The target is Ribonuclease P protein component 2 from Candidatus Bathyarchaeota archaeon.

Target sequence: MCDKEGGGLPRRVRRRYIAVKIDSNQAIKKEEVFYAIWDSILKMFGEYGASQTDLRLIDYDSENRQAILRCSHDALPLVKASIPCVTRIGGGAAAIHIQLVSGTLNSLRRKLTKQTKKSNSAMPR

Starting nanobody, numbered sequentially along the chain: QLQLVESGGGLVQAGGSMRLSCAASRNFNLIYMGWHRQAPGKQRELVAKILGGKITYADSVKGRFTISRDNTKNTVYLQMNSLKVEDTAVYYCAAIPDDDFRFYWGQGTQVTVSS

Modelled complex:
């Protein structure tokens, strides 16, 4: 039990950004992606664990099936453990794959751009 | 910031009916509104949801419960008919507004079904 009485916290909660790829045979709406991830966290870690994540959907690219999530630093392990447990989105079979994790959105997006260029040039079929 | 306030819970006999209400603190475009419940010693479970306009019910409540919303009042309802002792739980309203994509919970309202 926490019983601290001090004034407000002096520093911000550290955040982490998670890029994921969604694998499904069906079109997936962004709200369905977010709900599926959140529901997985709730099922695995309960309301207390889910509330600690401060999970948000930052960006969703439906054409490339990519999403960017944000969570608290301390809850990153919970979110990372929950994402692979998603097997259905919107009633259809699906999987969600973690691509990258970063402390800033700019760094994450830069790394995603490098990864996309590398993949396109390395695997021409 | 979104606040959700549930009302309408209480004590009811098995076979009875009850209507829960959940008022949102301001008028957002809500992409998700739903009801979850948690019985003592159990995990919180989905009861009914409206997600992107699609309504879904848990199998245990289909045909007995109806979720609806009144967009003019920023309110979602859960009509619960043919209540069973197994429906006894704290019922929580939940919502996701489309402008920040965060999951918000209400404080919960107790529903107790006596035999």
């Amino acid at each position: 039990m926490c019983d601290k009485e001090g004034g407000g916290l002096p520093r911000r909660v550290r955040r982490r950004y998670i890029a994921v790829k969604i694998d499904s045979n069906q079109a997936i709406k962004k709200e369905e992606v977010f709900y599926a991830i959140w529901d997985s966290i709730l099922k695995m870690f309960g309301e207390y664990g889910a509330s600690q994540t401060d999970l948000r959907l930052i960006d969703y690219d439906s054409e490339n099936r990519q999403a960017i999530l944000r969570c608290s630093h301390d809850a990153l392990p919970l979110v990372k453990a929950s994402i692979p447990c998603v097997t259905r989105i919107g009633g259809g079979a699906a999987a969600i794959h973690i691509q990258l994790v970063s402390g800033t959105l700019n760094s994450l997006r830069r790394k995603l751009t490098k990864q996309t260029k590398k993949s396109n040039s390395a695997m021409p079929r | 910031q979104l606040q959700l306030v549930e009302s309408g819970g209480g004590l009811v006999q098995a076979g009875g009916s009850m209507r829960l209400s959940c008022a949102a603190s301001r008028n957002f475009n809500l992409i998700y509104m739903g009801w979850h419940r948690q019985a003592p010693g159990k995990q919180r479970e989905l009861v009914a949801k409206i997600l992107g306009g699609k309504i879904t019910y848990a199998d245990s409540v289909k045909g007995r419960f109806t979720i609806s919303r009144d967009n003019t009042k920023n309110t979602v309802y859960l009509q619960m008919n043919s209540l069973k002792v197994e429906d006894t739980a704290v019922y929580y309203c939940a919502a996701i507004p489309d402008d920040d994509f965060r999951f918000y919970w209400g404080q919960g309202t107790q529903v107790t079904v006596s035999s």

All structures and effects on binding here are computed, not measured, with each verdict resting on how a structure prediction model rates the interface.

Y32K+I96M is predicted to weaken binding greatly relative to the starting design, which serves as the template until a mutant improves on it. In the template, Tyr32 in CDR1 rests against target Tyr35, and Ile96 in CDR3 against target Phe34. The mutant cannot be placed reliably on the target. Trading an aromatic ring for a charged lysine may be costly on this aromatic stretch of helix, but either replacement could be responsible.

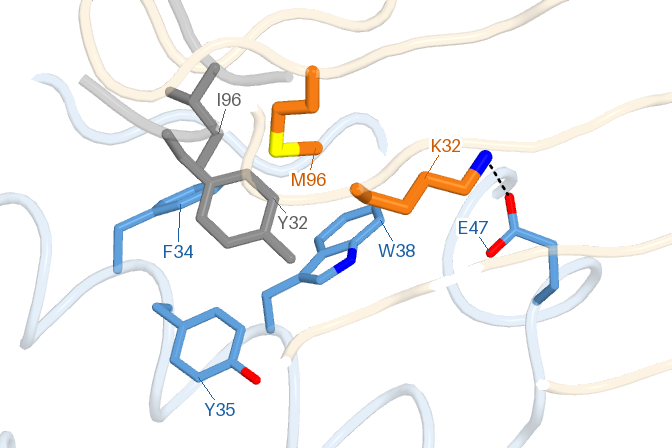
Y32K+I96M near target Phe34, Tyr35 and Trp38, with old side chains in gray, new ones in orange and target residues in blue. Dashes in these pictures mark polar contacts in a single prediction; some don't hold up in repeat predictions, and the text doesn't count them.

R102E is expected to hurt badly. Arg102 in CDR3 forms a salt bridge with target Asp54 and lies along target Arg56, whereas the glutamate mutant has no dependable binding position. Reversing the charge probably turns attraction to that aspartate into repulsion.

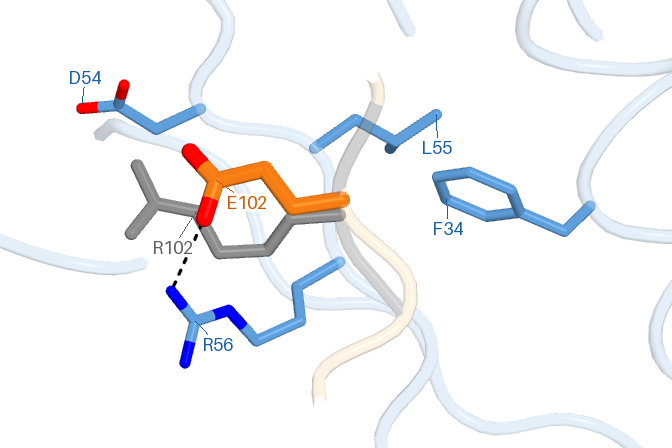
R102E beside target Asp54, Leu55 and Arg56.

With G52M, binding is predicted to weaken. Gly52 in CDR2 only grazes target Lys29 and Glu31, and with methionine the complex becomes uncertain. A long, nonpolar side chain may fit poorly beside these charged residues.

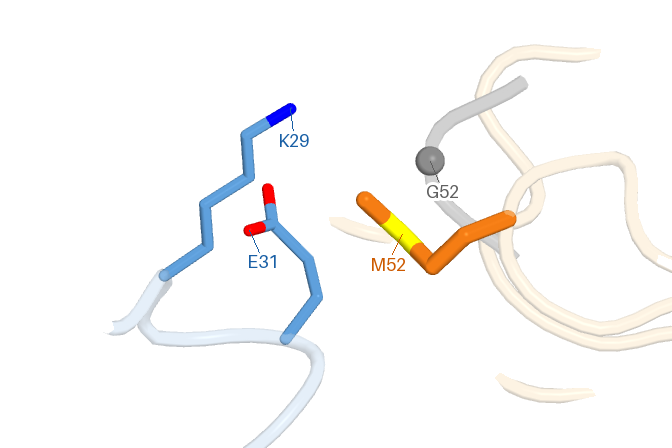
G52M with target Lys29 and Glu31.

I55T+I96V is expected to make little difference, so the template stays. Binder position 55, in CDR2, has no lasting contact with the target in either form. Val96 meets target Phe34 as Ile96 does, and binder Phe103 now reaches that ring too. A smaller branched side chain apparently suffices at position 96.

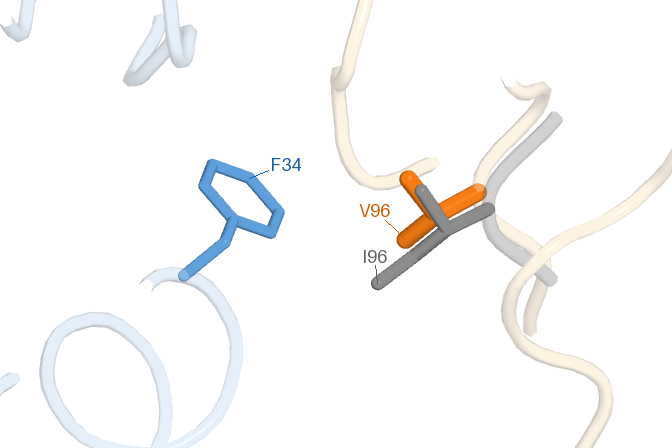
I96V next to target Phe34.

For Y32W+D100G, the prediction is much weaker binding. The template sets Tyr32 against target Tyr35 and uses the backbone of Asp100, in CDR3, to hydrogen-bond with target Arg56. The mutant finds no convincing placement. Tryptophan could be too bulky, or glycine could loosen the loop, and the pair does not separate these possibilities.

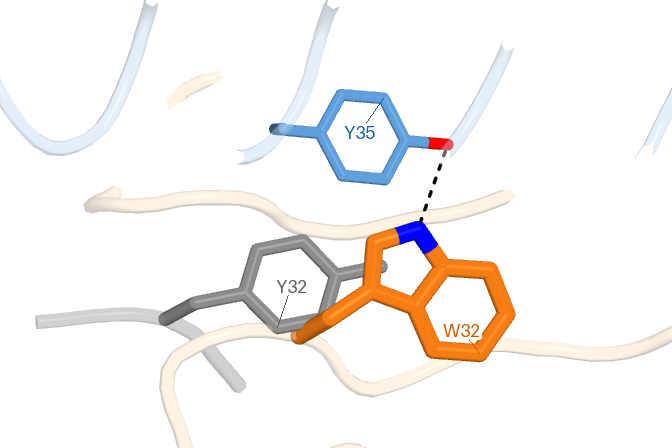
Y32W next to target Tyr35.

K54N+D100K is expected to hurt. Binder position 54, in CDR2, merely exchanges a faint contact with target Gly90 for one with target Glu32. At binder position 100, the backbone hydrogen bond to target Arg56 fades to a glancing touch. Repulsion between lysine and arginine is a plausible cause, though D100K is not tested alone.

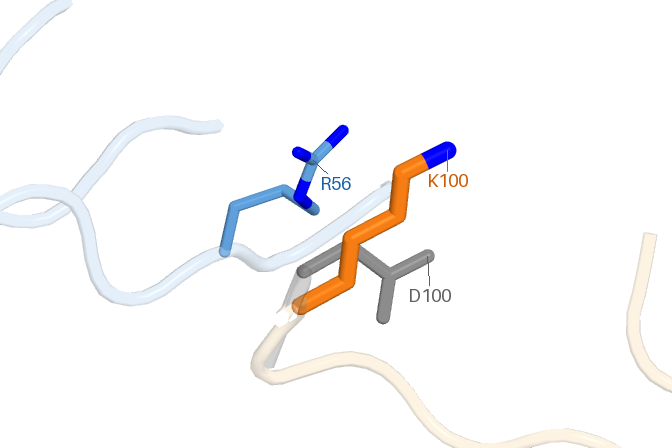
D100K beside target Arg56.

L51R is predicted to weaken binding sharply. Leu51 in CDR2 nestles against Glu31, Glu32 and Tyr35 on the target helix, and arginine leaves the binding position unresolved. The glutamates might seem to invite a positive charge, but leucine's compact nonpolar shape appears to matter more.

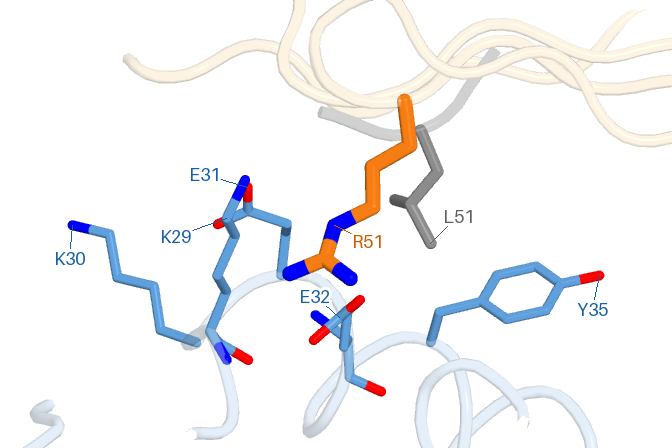
L51R, laid onto the template's pose, near target Glu31, Glu32 and Tyr35.

I96Y+R102D is expected to hurt severely. In the template, Ile96 contacts target Phe34 and Arg102 pairs with target Asp54, but no trustworthy complex emerges for the mutant. The aspartate repeats the charge reversal of R102E and may be enough to explain the result, so the tyrosine cannot be judged separately.

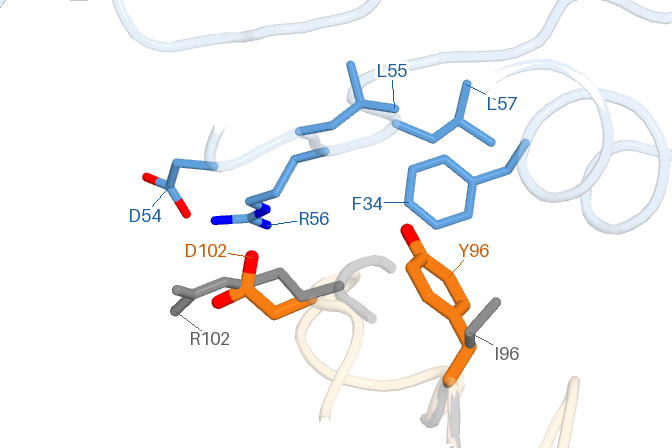
I96Y+R102D, superimposed on the template's pose, with target Phe34, Asp54 and Arg56.

R102L brings a large predicted weakening. Leucine cannot reproduce the salt bridge to target Asp54, and the mutant again lacks a reliable placement. Because a neutral residue also fares poorly, repulsion is unlikely to be the whole explanation at this position. Arginine's length, its charged tip or both seem to contribute.

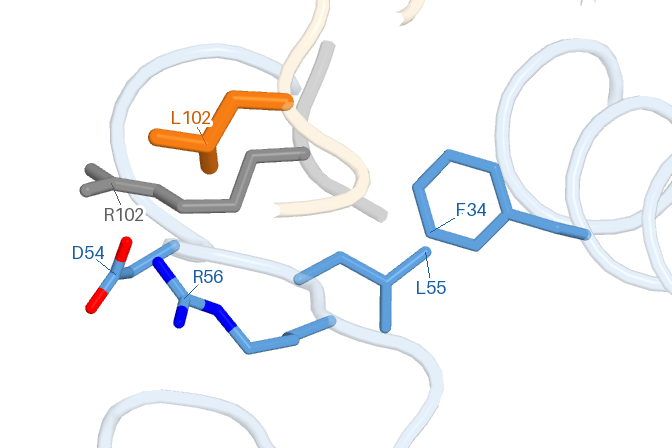
R102L among target Phe34, Asp54 and Arg56.

G52S is predicted to strengthen binding, and this mutant becomes the template. Where glycine hardly reaches the target, Ser52 sits against target Glu31 and hydrogen-bonds to it. Compared with methionine, a small hydroxyl-bearing side chain seems well matched to both the space and the nearby carboxylate.

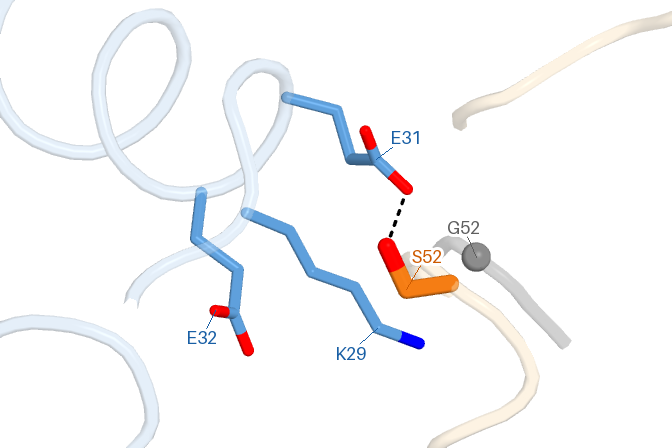
G52S with target Lys29, Glu31 and Glu32.

D100S+F103M leaves predicted binding about level and is not carried forward. In the current template, Asp100 only brushes target Arg56, and serine does the same. Met103 in CDR3 takes over the contacts of Phe103 with target Tyr35 and Trp38, suggesting that a nonpolar side chain can serve here without a ring.

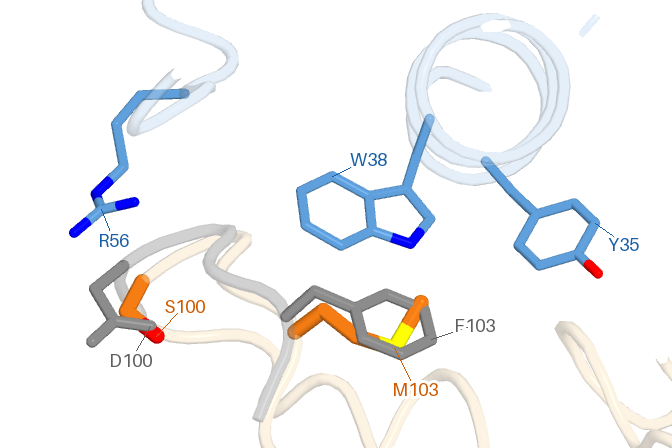
D100S+F103M near target Tyr35, Trp38 and Arg56.

L51Y+S52D is expected to hurt a great deal. The template has Leu51 lying on the target helix and Ser52 bonded to target Glu31, while the mutant has no well-defined complex. Aspartate would put a negative charge beside that glutamate, and tyrosine may crowd the helix. Either could account for the loss.

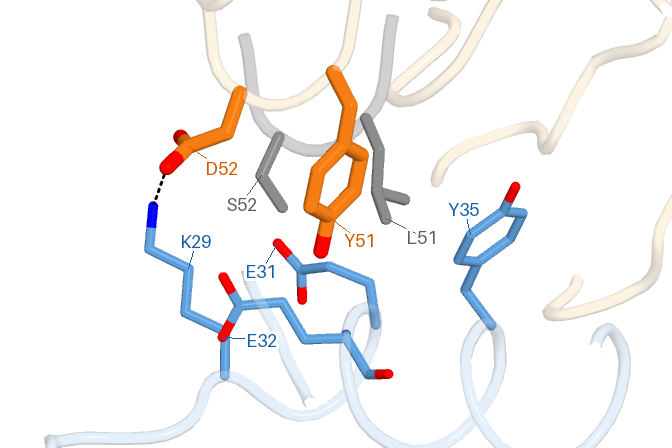
L51Y+S52D beside target Glu31, Glu32 and Tyr35.

With I31D+L51F, binding is predicted to weaken greatly. Binder Ile31 in CDR1 and Leu51 both lean on target Glu31 in the template, and the mutant cannot be positioned with confidence. As in the previous pair, an acid near that glutamate arrives together with a ring at position 51, so charge and bulk remain entangled as explanations.

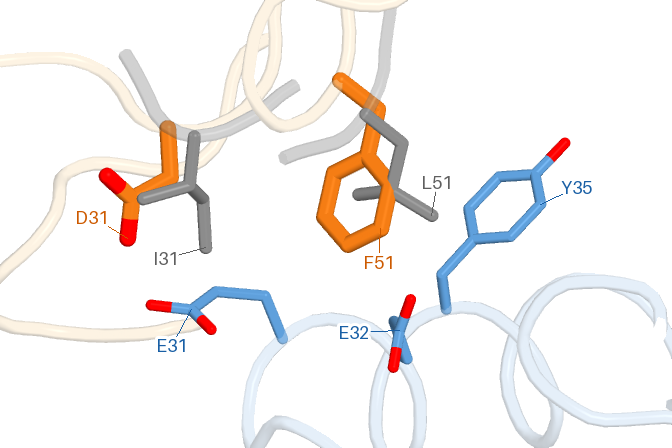
I31D+L51F with target Glu31, Glu32 and Tyr35.

F101I+F103M is predicted to strengthen binding greatly, and both replacements join Ser52 in the template. Ile101 in CDR3 gives up phenylalanine's contact with target Glu31 but keeps those with target Lys30, Phe34 and Leu57. It also gains a hydrogen bond between its main chain and that of Leu57, in a target strand. Met103 adds target Phe34 to the contacts with Tyr35 and Trp38. Nearby, binder Asp98 gains a backbone hydrogen bond to target Lys30, and binder Asp100 a salt bridge with target Arg56.

Slimmer side chains may let the whole loop settle more closely. The neutral result for D100S+F103M hints that F101I matters, but neither replacement is tested alone, and they may work together.

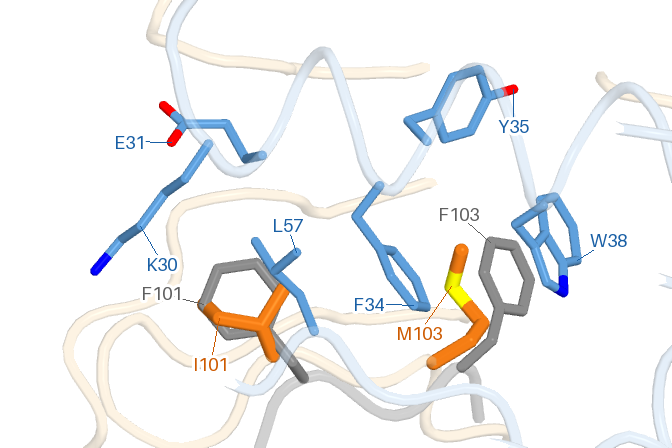
F101I+F103M among target Lys30, Phe34, Tyr35, Trp38 and Leu57.

S52N+I101M is expected to hurt badly. Asn52 keeps serine's hydrogen bond to target Glu31 and adds one to target Glu32. Met101 retains isoleucine's contacts and also reaches target Glu31. Binder Asp98 loses its backbone hydrogen bond to target Lys30, but otherwise the contacts do not explain so large a drop. A longer list of contacts need not mean a better interface.

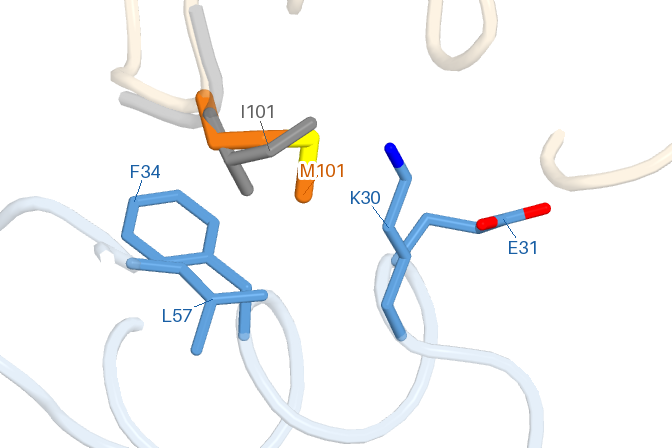
I101M with target Lys30, Glu31, Phe34 and Leu57.

F28P+I31V is expected to help, and the template takes on both CDR1 replacements. Binder position 28 makes no persistent target contact before or after, and Val31 rests on target Glu31 just as Ile31 does. The contacts offer no explanation. Proline might stiffen the loop, or valine might fit more easily.

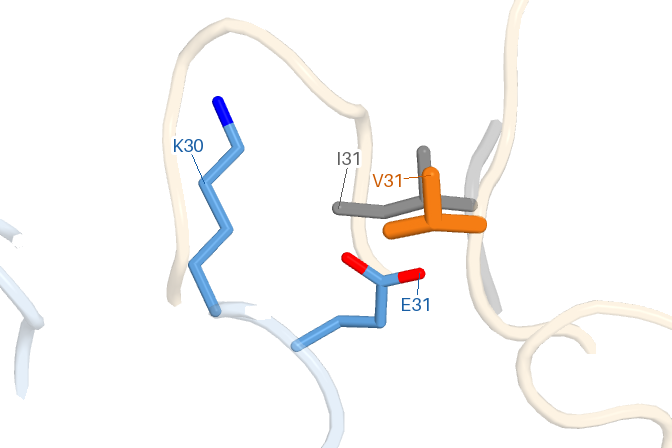
I31V beside target Lys30 and Glu31.

For V31L+I101T, a steep weakening is predicted. The template's Val31 touches target Glu31, and its Ile101 sits among target Lys30, Phe34 and Leu57, but the mutant has no credible docked arrangement. Threonine would bring a hydroxyl into a largely nonpolar contact, although leucine's different shape may contribute too.

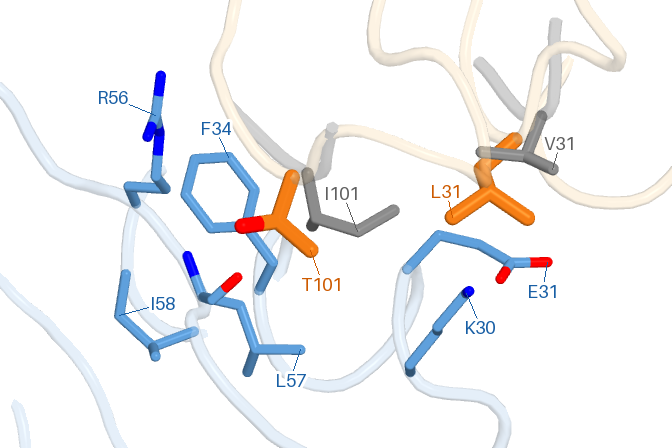
V31L+I101T, laid onto the template's pose, near target Lys30, Glu31, Phe34 and Leu57.

K49F is predicted to weaken binding severely. Lys49 in CDR2 lies against target Tyr35, whereas the mutant docks differently, with Phe49 against target Gly49. A rigid ring apparently cannot stand in for lysine's flexible chain in the original arrangement.

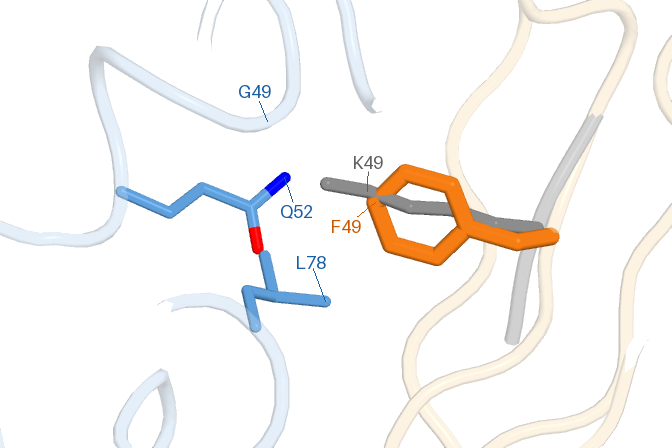
K49F, with the old binder laid onto the new pose, near target Gly49, Gln52 and Leu78.

The best design overall carries F28P+I31V+G52S+F101I+F103M. Its interface is modelled with confidence, and it is predicted to bind far more strongly than the starting nanobody.

Final sequence: QLQLVESGGGLVQAGGSMRLSCAASRNPNLVYMGWHRQAPGKQRELVAKILSGKITYADSVKGRFTISRDNTKNTVYLQMNSLKVEDTAVYYCAAIPDDDIRMYWGQGTQVTVSS

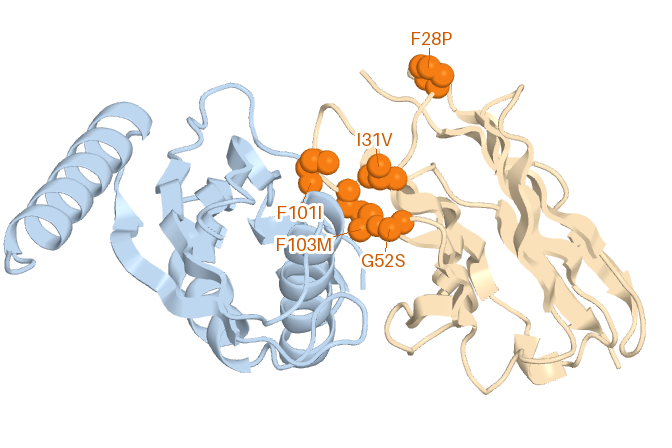
The whole final complex, with the target in pale blue, the binder in pale orange and side chains that differ from the start as orange spheres.

The predictions favor a binder that covers the target's helical patch of Phe34, Tyr35 and Trp38 with closely fitting side chains. Binder Tyr32, Lys49, Leu51, Ile96 and Met103 do this, with framework His36 and Trp105 against target Trp38. Isoleucine or valine appears acceptable at binder position 96, and methionine or phenylalanine at 103. The preferred CDR3 combines Met103 with the branched, nonpolar Ile101, whose backbone bonds to target Leu57, while binder Asp98 and Asp100 engage target Lys30 and Arg56. Arginine is favored at binder position 102 over every alternative tried. The reason is uncertain, since in the final model it lies against the like-charged target Arg56 without its earlier salt bridge.

Around target Glu31, the predictions favor compact binder residues: valine at 31 (together with proline at 28), leucine at 51 and a small hydrogen-bonding serine at 52. They argue most directly against phenylalanine at binder position 49, arginine at 51, methionine at 52, and glutamate or leucine at 102. On the less certain evidence of paired replacements, they also discourage acids at 31 or 52, rings at 51, lysine at 100, threonine or methionine at 101, and giving up Tyr32.